Minibinder variants against an HK97 gp10 family phage protein

The target is a phage protein of the HK97 gp10 family, or possibly one domain of it. Its binding site combines an exposed strand with neighbouring helices that carry both hydrophobic and acidic side chains.

Target sequence: MANFEVSGLDDAIVSFDQLGEDAEKAENKALKAGGEVIKKYQINNVNRSGKAQPHMQDNITVGRPNETDEGKFVNVGPNNKVRHRAIWLEYGTSKMPAYPFIDKSAEQGENEALSAMEKVFLGEIEG

The starting binder had 64 residues, with two strands followed by two helices.

Starting sequence: MARRRSSGFVRIHLDLPKRAVEEVRERVIALGDEDSEEELRELIERAREAMIERMRAWFREERQ

Backbone model:
């Protein structure tokens, strides 16, 4: 008994769907890799702020990937537990000058994050 | 890196390479069922290459 499966266009559709799923996984892994680079710089910079920042480093997170019409993204920054303190440190108050560790971290890590994202994406796709 | 500031966050943005794959997939469907298996394999390989080239270009532009 021979079971000759459907081939041709149906096989191509399945193969394109698999390529799309592989691309999505590579996107998510690449975004995580880039996010971890930026998170590293945020932790380092907030630890150098001078004032007590209890548990700030444990609450800087890389969020989950989100998809929009413009592309996919992750947010990197302080979570809700510490966000108010982080905003006060970033922008300053009437009694404290700004210490923009979030913006500085993005500037410091931009090229490294792009390199990490590219390496991970291409590594996943080219195998 | 396409960086966009949000309140208290850095946003890391990535282009959607699967859109390039989807464009090729739609063209294959429009051509119908008569392509040989070898031609279909070549189209899949071209789709992968187009996606890779789109992403290499995107990374190149983001560094400017």
């Amino acid at each position: 008994m021979a079971n000759f499966e459907v081939s041709g266009l149906d096989d191509a559709i399945v193969s394109f769907d698999q390529l799309g799923e592989d691309a999505e996984k590579a996107e998510n892994k690449a975004l995580k890799a880039g996010g971890e680079v930026i998170k590293k710089y945020q932790i380092n910079n907030v630890n150098r702020s001078g004032k007590a920042q209890p548990h700030m480093q444990d609450n800087i997170t890389v969020g989950r990937p989100n998809e929009t019409d413009e592309g996919k993204f992750v947010n990197v920054g302080p979570n809700n537990k510490v966000r108010h303190r982080a905003i006060w440190l970033e922008y300053g108050t009437s009694k404290m000058p700004a210490y923009p560790f979030i913006d500085k971290s993005a500037e410091q890590g931009e090229n490294e994050a792009l390199s990490a994202m590219e390496k991970v994406f291409l590594g996943e796709i080219e195998g | 890196m396409a960086r966009r500031r949000s309140s208290g966050f850095v946003r890391i943005h990535l282009d959607l390479p699967k859109r390039a794959v989807e464009e090729v997939r739609e063209r294959v469907i429009a051509l119908g069922d008569e392509d040989s298996e070898e031609e279909l394999r070549e189209l899949i390989e071209r789709a992968r290459e187009a996606m890779i080239e789109r992403m290499r270009a995107w990374f190149r532009e983001e560094r400017q």

Every structure and outcome described here was computed, and none was measured. At each step, a script made substitutions in the current lead, meaning the best design so far, and the variant was compared with that lead.

1. L14V changed a binder strand residue that lay against target Glu27, Leu31 and Met117, while R56Y replaced a helix arginine that met target Leu122 and Glu126. Predicted binding was weaker. No reliable pose emerged, but shorter reach at position 14 or loss of the Glu126 salt bridge could have been responsible.

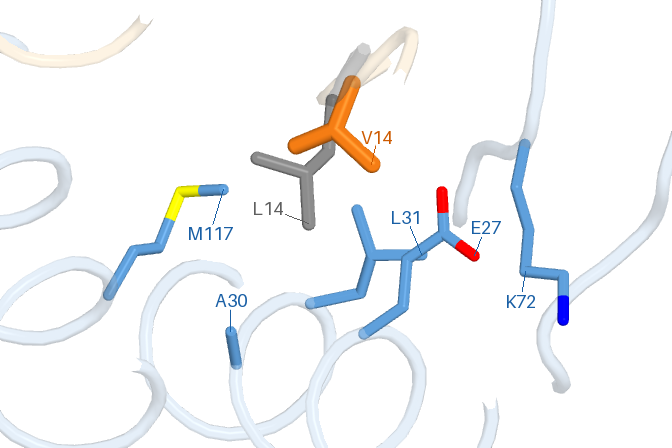
L14V beside target Glu27, Leu31 and Met117, with the old side chain gray, the new one orange and target residues blue. Each close-up shows one of several predicted models, with close polar atoms joined by dashes; a bond that most other predictions lack is treated as absent in the text.

2. D33E lengthened a loop residue that grazed target Leu9, and M51A trimmed a second-helix residue resting on target Ala23 and Ile125. The variant was inferior by the score and could not be placed with confidence. Alanine may have left a gap where methionine had packed.

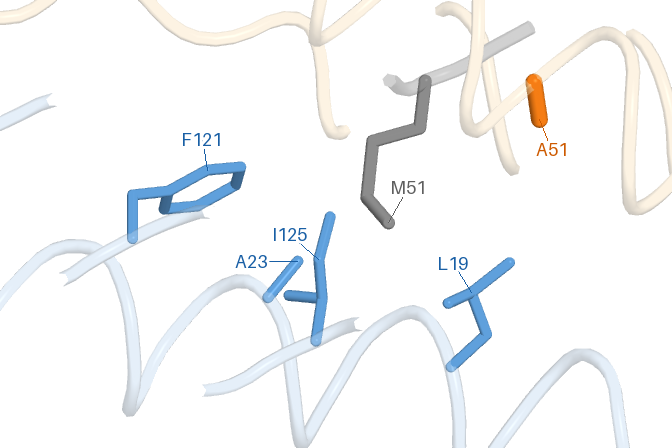
M51A near target Leu19, Ala23, Phe121 and Ile125.

3. R11L replaced a strand arginine lying on target Phe73, and R63F replaced a helix arginine bonded to target Ser115 and Glu118. The modelled interaction got weaker. The pose was uncertain, though phenylalanine's inability to supply that hydrogen bond and salt bridge offered one explanation.

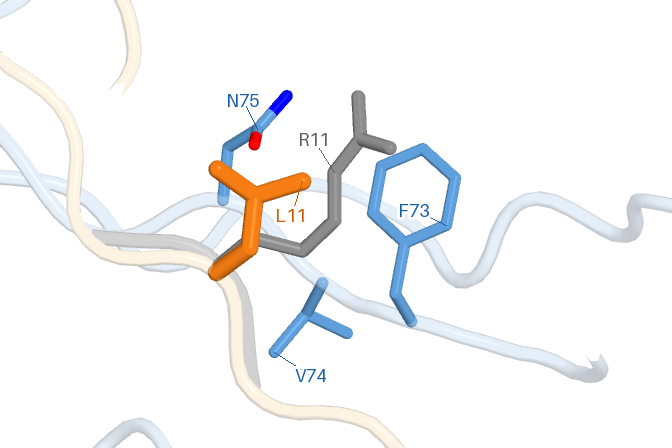
R11L beside target Phe73, Val74 and Asn75.

4. S7Q and G8I altered the entrance to the binder's second strand, where both residues only brushed the target. Predicted binding was about the same, and neither was kept. Gln7 reached target Tyr91, and Ile8 met target Arg83, Ile87 and Ile102. Binder Glu37 also approached target Asp11, so repulsion may have offset the added packing.

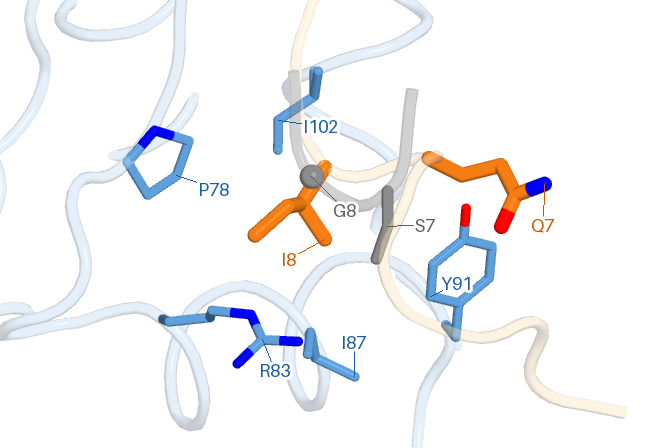
G8I and S7Q among target Arg83, Ile87, Tyr91 and Ile102.

5. V10S changed a strand valine nestled against target Ile38, Ile102 and Ala106, and M55F changed a helix methionine touching target Phe121. The variant was roughly level by the score and was set aside. Ser10 kept its backbone bond to target Val76 but lost the packing, and binder Met51 lost contacts too. Phe55 added target Ile125, perhaps compensating.

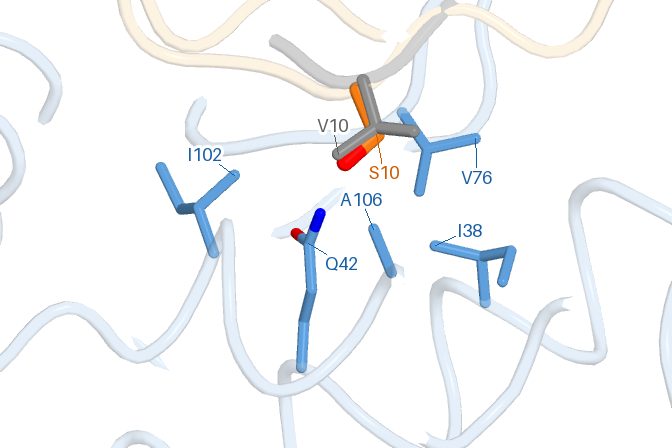
V10S near target Ile38, Val76, Ile102 and Ala106.

6. I12S replaced a strand residue packed against target Ile38 and Met117, while M51A again shortened the side chain facing target Ala23 and Ile125. Predicted binding was weaker, with no dependable pose. Removing two hydrophobic side chains probably cost too much packing.

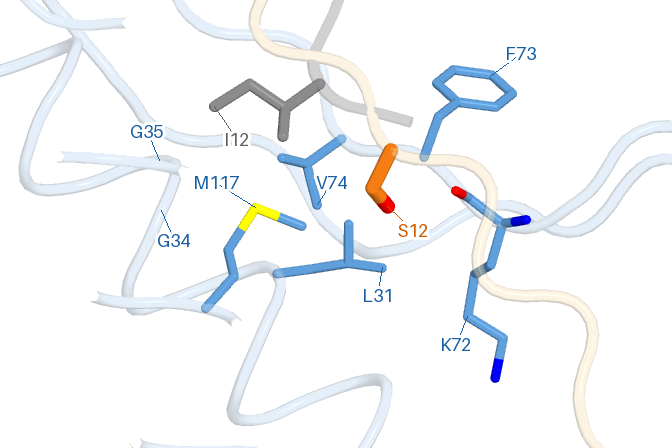
I12S, laid onto the earlier design's pose, near target Leu31, Val74 and Met117.

7. I12L reshaped that same strand residue, and R25K exchanged a first-helix arginine that contacted target Phe16 and Asp17. The modelled interaction got stronger, and this became the current lead. Leu12 fitted against target Gly34, Val74 and Met117, while Lys25 preserved the packing and salt bridge. Leucine's branching may have suited the space over the glycine, although neither substitution was tested alone.

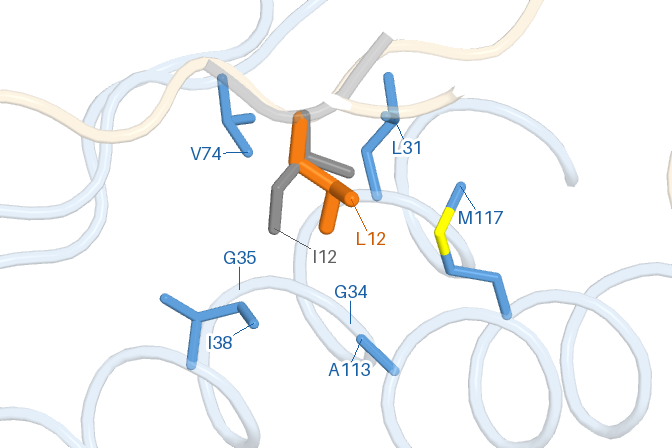
I12L among target Gly34, Ile38, Val74 and Met117.

8. R11M and R56I removed two arginines, the first lying on target Phe73 and the second touching target Leu122 and pairing with Glu126. Predicted binding was far weaker. No trustworthy pose was available, but losing two positive charges plausibly hurt against this acidic target.

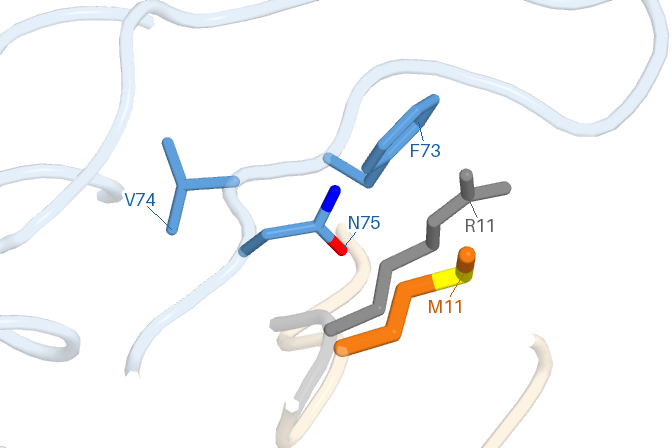
R11M beside target Phe73, Val74 and Asn75.

9. H13F replaced a strand histidine with only glancing contacts, and R48I replaced a helix arginine that touched target Leu19 and hydrogen-bonded to the Ile125 backbone. The result was inferior by the score. Phe13 settled on target Phe73, while Ile48 retained Leu19 but lost the hydrogen bond, which may have outweighed the aromatic contact.

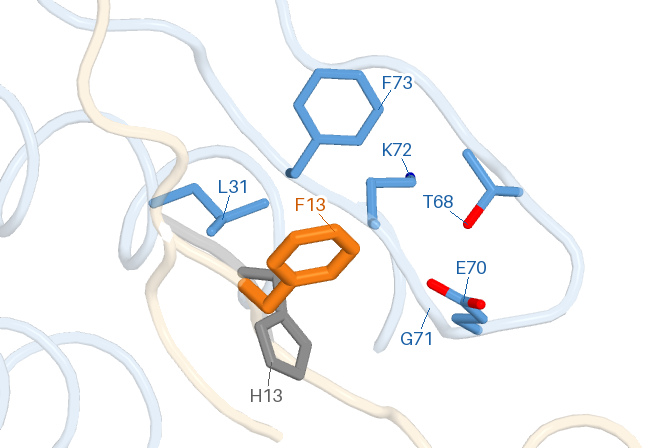
H13F near target Glu70, Gly71, Lys72 and Phe73.

10. L14F enlarged the strand residue facing target Glu27, Leu31 and Met117, and F59I replaced a helix ring covering target Leu114, Met117 and Glu118. The modelled interaction got much weaker. Phe14 added target Ala30 and Phe121, but Ile59 kept only Glu118, which lost its salt bridge to binder Arg63. Crowding at the strand or poorer helix packing could explain the decline.

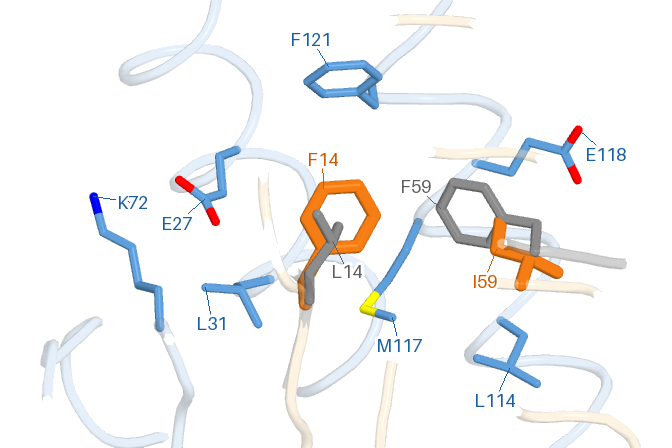
L14F and F59I with target Glu27, Leu31, Leu114, Met117 and Glu118.

11. R11L was tried again over target Phe73, now with I29M, where the binder's first helix met target Ile13. Predicted binding was weaker. Leu11 still touched Phe73, but Met29 found no lasting contact and binder Val28 left target Phe16, suggesting that this end of the helix had loosened.

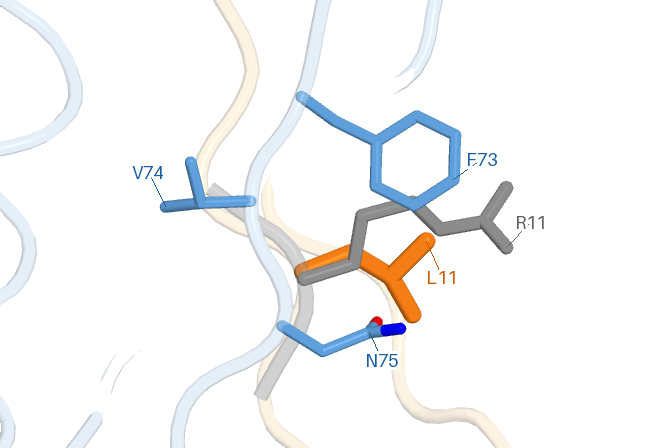
R11L alongside target Phe73, Val74 and Asn75.

12. R3Y replaced a first-strand arginine that touched target Ala106 and paired with Glu110, and F59E replaced the ring on target Leu114, Met117 and Glu118. The pair proved inferior by the score. Tyr3 traded the salt bridge for a hydrogen bond. Glu59 bonded to target Ser115 but gave up hydrophobic packing and sat near Glu118, where repulsion was likely.

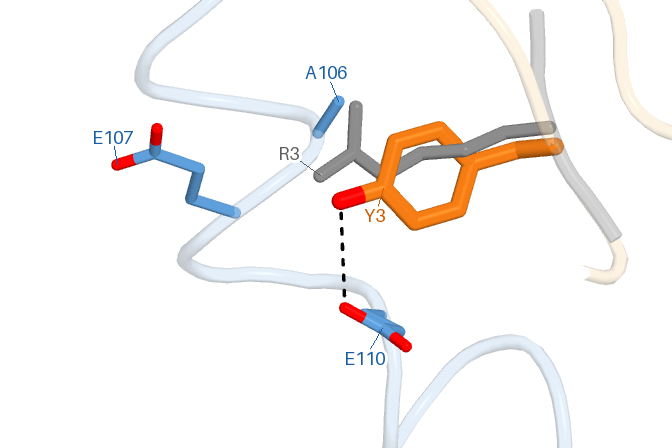
R3Y near target Ala106, Glu107 and Glu110.

13. R5V removed a first-strand arginine engaging target Glu90, Tyr91 and Asp103, and H13M replaced the lightly contacting strand histidine. Predicted binding was stronger, and both substitutions entered the current lead. Val5 made little contact, whereas Met13 lay along target Glu70, Gly71 and Phe73. Its flexible side chain may have fitted well enough to outweigh the lost polar bonds.

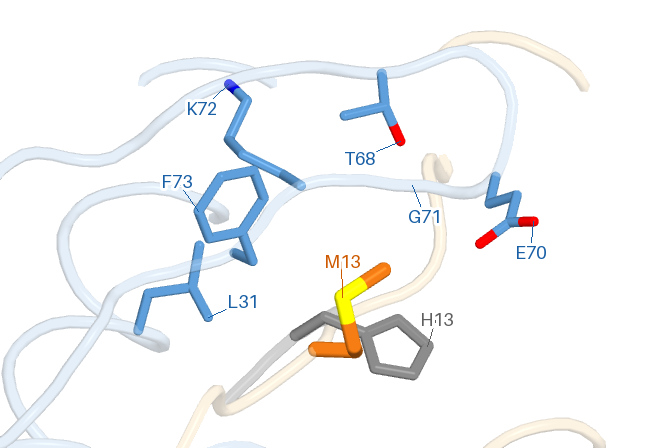
H13M beside target Glu70, Gly71 and Phe73.

14. M1R changed the binder's first residue, which skimmed target Glu110, and R11Y changed the arginine on target Phe73. This variant was far inferior by the score. Arg1 had no stable partner, Tyr11 touched target Phe73 and Asn75, and binder Met51 lost target Leu19. These modest changes did not explain so large a drop.

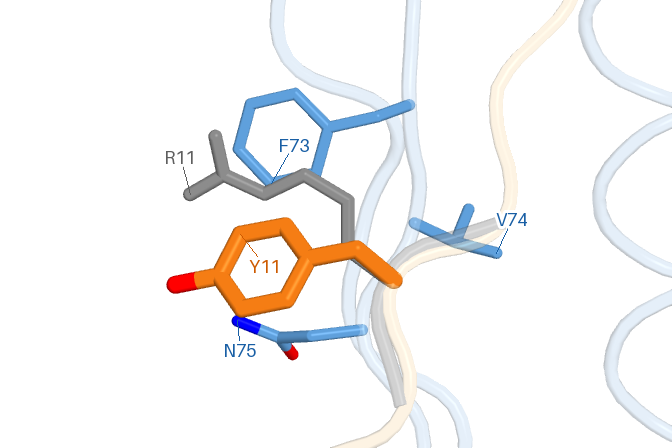
R11Y beside target Phe73, Val74 and Asn75.

15. L14K replaced the strand leucine that rested on target Glu27 and Leu31 and paired with the Lys72 backbone, while W58F reduced a helix ring touching target Leu114. The modelled interaction got far weaker. The pose shifted, leaving Lys14 grazing target Glu70, Phe58 without steady contact, and the backbone bonds to target Lys72 and Val76 broken. A charge in a hydrophobic position probably disrupted the strand pairing.

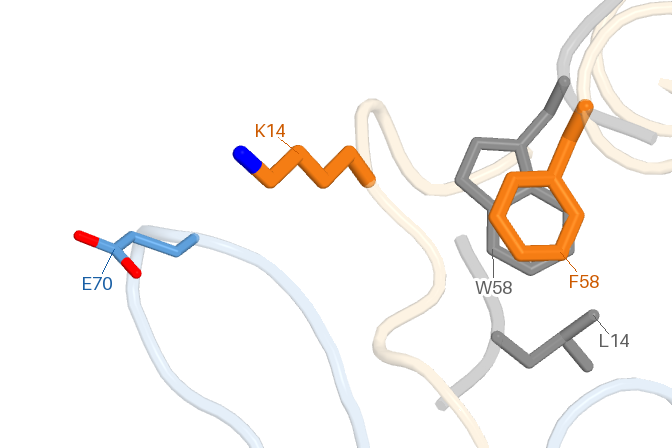
L14K and W58F with target Glu70, the old binder laid onto the new pose.

16. V5R restored arginine where valine had brushed target Asp103 and Ala106, and L43A shortened a second-helix residue at the edge of target Phe16. The variant was superior by the score and became the current lead. Arg5 did not regain its earlier bonds and Ala43 remained marginal, so the contacts left the gain unexplained.

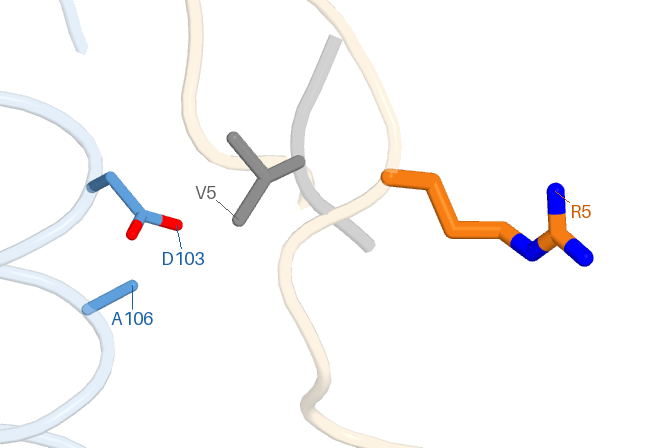
V5R near target Asp103 and Ala106.

17. L16F enlarged a loop residue against target Glu67, Gly71 and Lys72, and K18S replaced a first-helix lysine bridging target Glu24 and Glu67. Predicted binding was much weaker. Phe16 added target Glu70, and Ser18 hydrogen-bonded to target Glu27. These gains probably could not replace the lysine's two salt bridges and another lost between binder Arg3 and target Glu110.

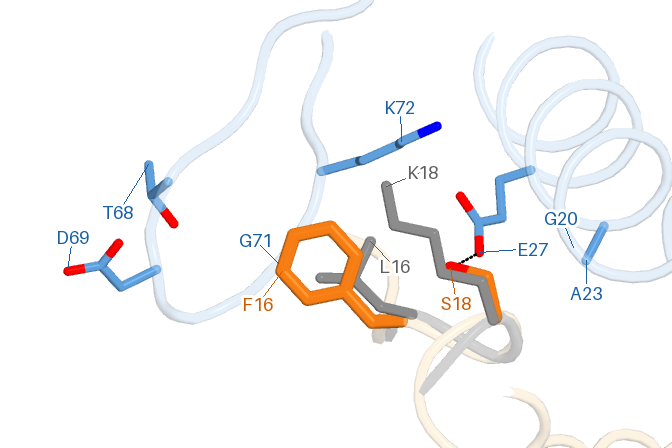
L16F and K18S near target Ala23, Glu27, Gly71 and Lys72.

18. P17A replaced the proline starting the first helix, against target Glu27 and Phe121, and D35A changed a loop residue with no consistent contact. The modelled interaction got stronger, and both were kept. Ala17 retained the packing, and the backbones of binder Ala17 and Lys18 both bonded to Glu27. Alanine has the amide hydrogen that proline lacks, which likely let the glutamate cap the helix. Removing a negative charge may also have helped.

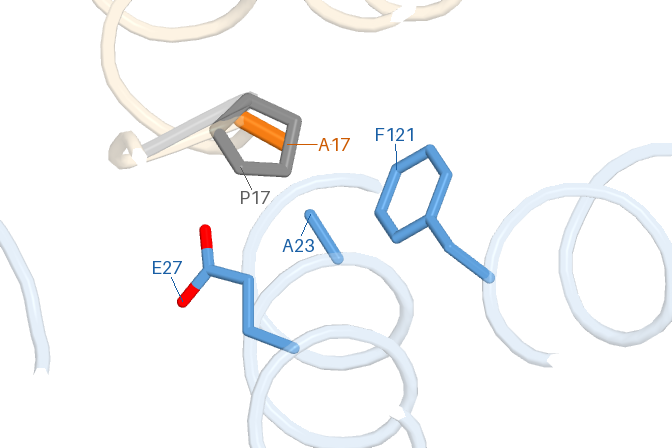
P17A beside target Ala23, Glu27 and Phe121.

The best design overall came from step 18 and carried I12L, H13M, P17A, R25K, D35A and L43A. Its predicted binding was far stronger than the starting design's, and its interface was modelled with confidence.

Final sequence: MARRRSSGFVRLMLDLAKRAVEEVKERVIALGDEASEEELREAIERAREAMIERMRAWFREERQ

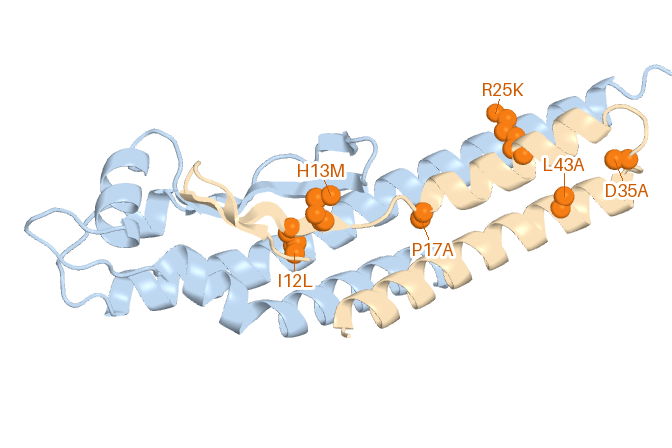
The final complex, with the target pale blue, the binder pale orange and side chains that differ from the start as orange spheres.

Because substitutions came in pairs, preferences at single positions remained inferences. The predictions favored a binder strand whose positions 10, 12 and 14 paired with the backbone of target Val76, Val74 and Lys72. They preferred leucine at binder positions 12 and 14, arginine at 11 and methionine at 13, while serine at 10 was tolerated alongside M55F.

On the binder's helices, the favored design had a free backbone amide at 17 for target Glu27, aliphatic side chains around target Phe16, and hydrophobic Ile29, Met51 and Phe59. Binder Lys18, Lys25, Arg56 and Arg63 supplied positive partners for the target's acidic residues. The predictions went against variants that removed salt bridges at 18, 56 or 63, shrank Met51, placed an acid at 59, or put polar side chains at 12 or 14. Extra contacts from a larger side chain were no guarantee of stronger predicted binding.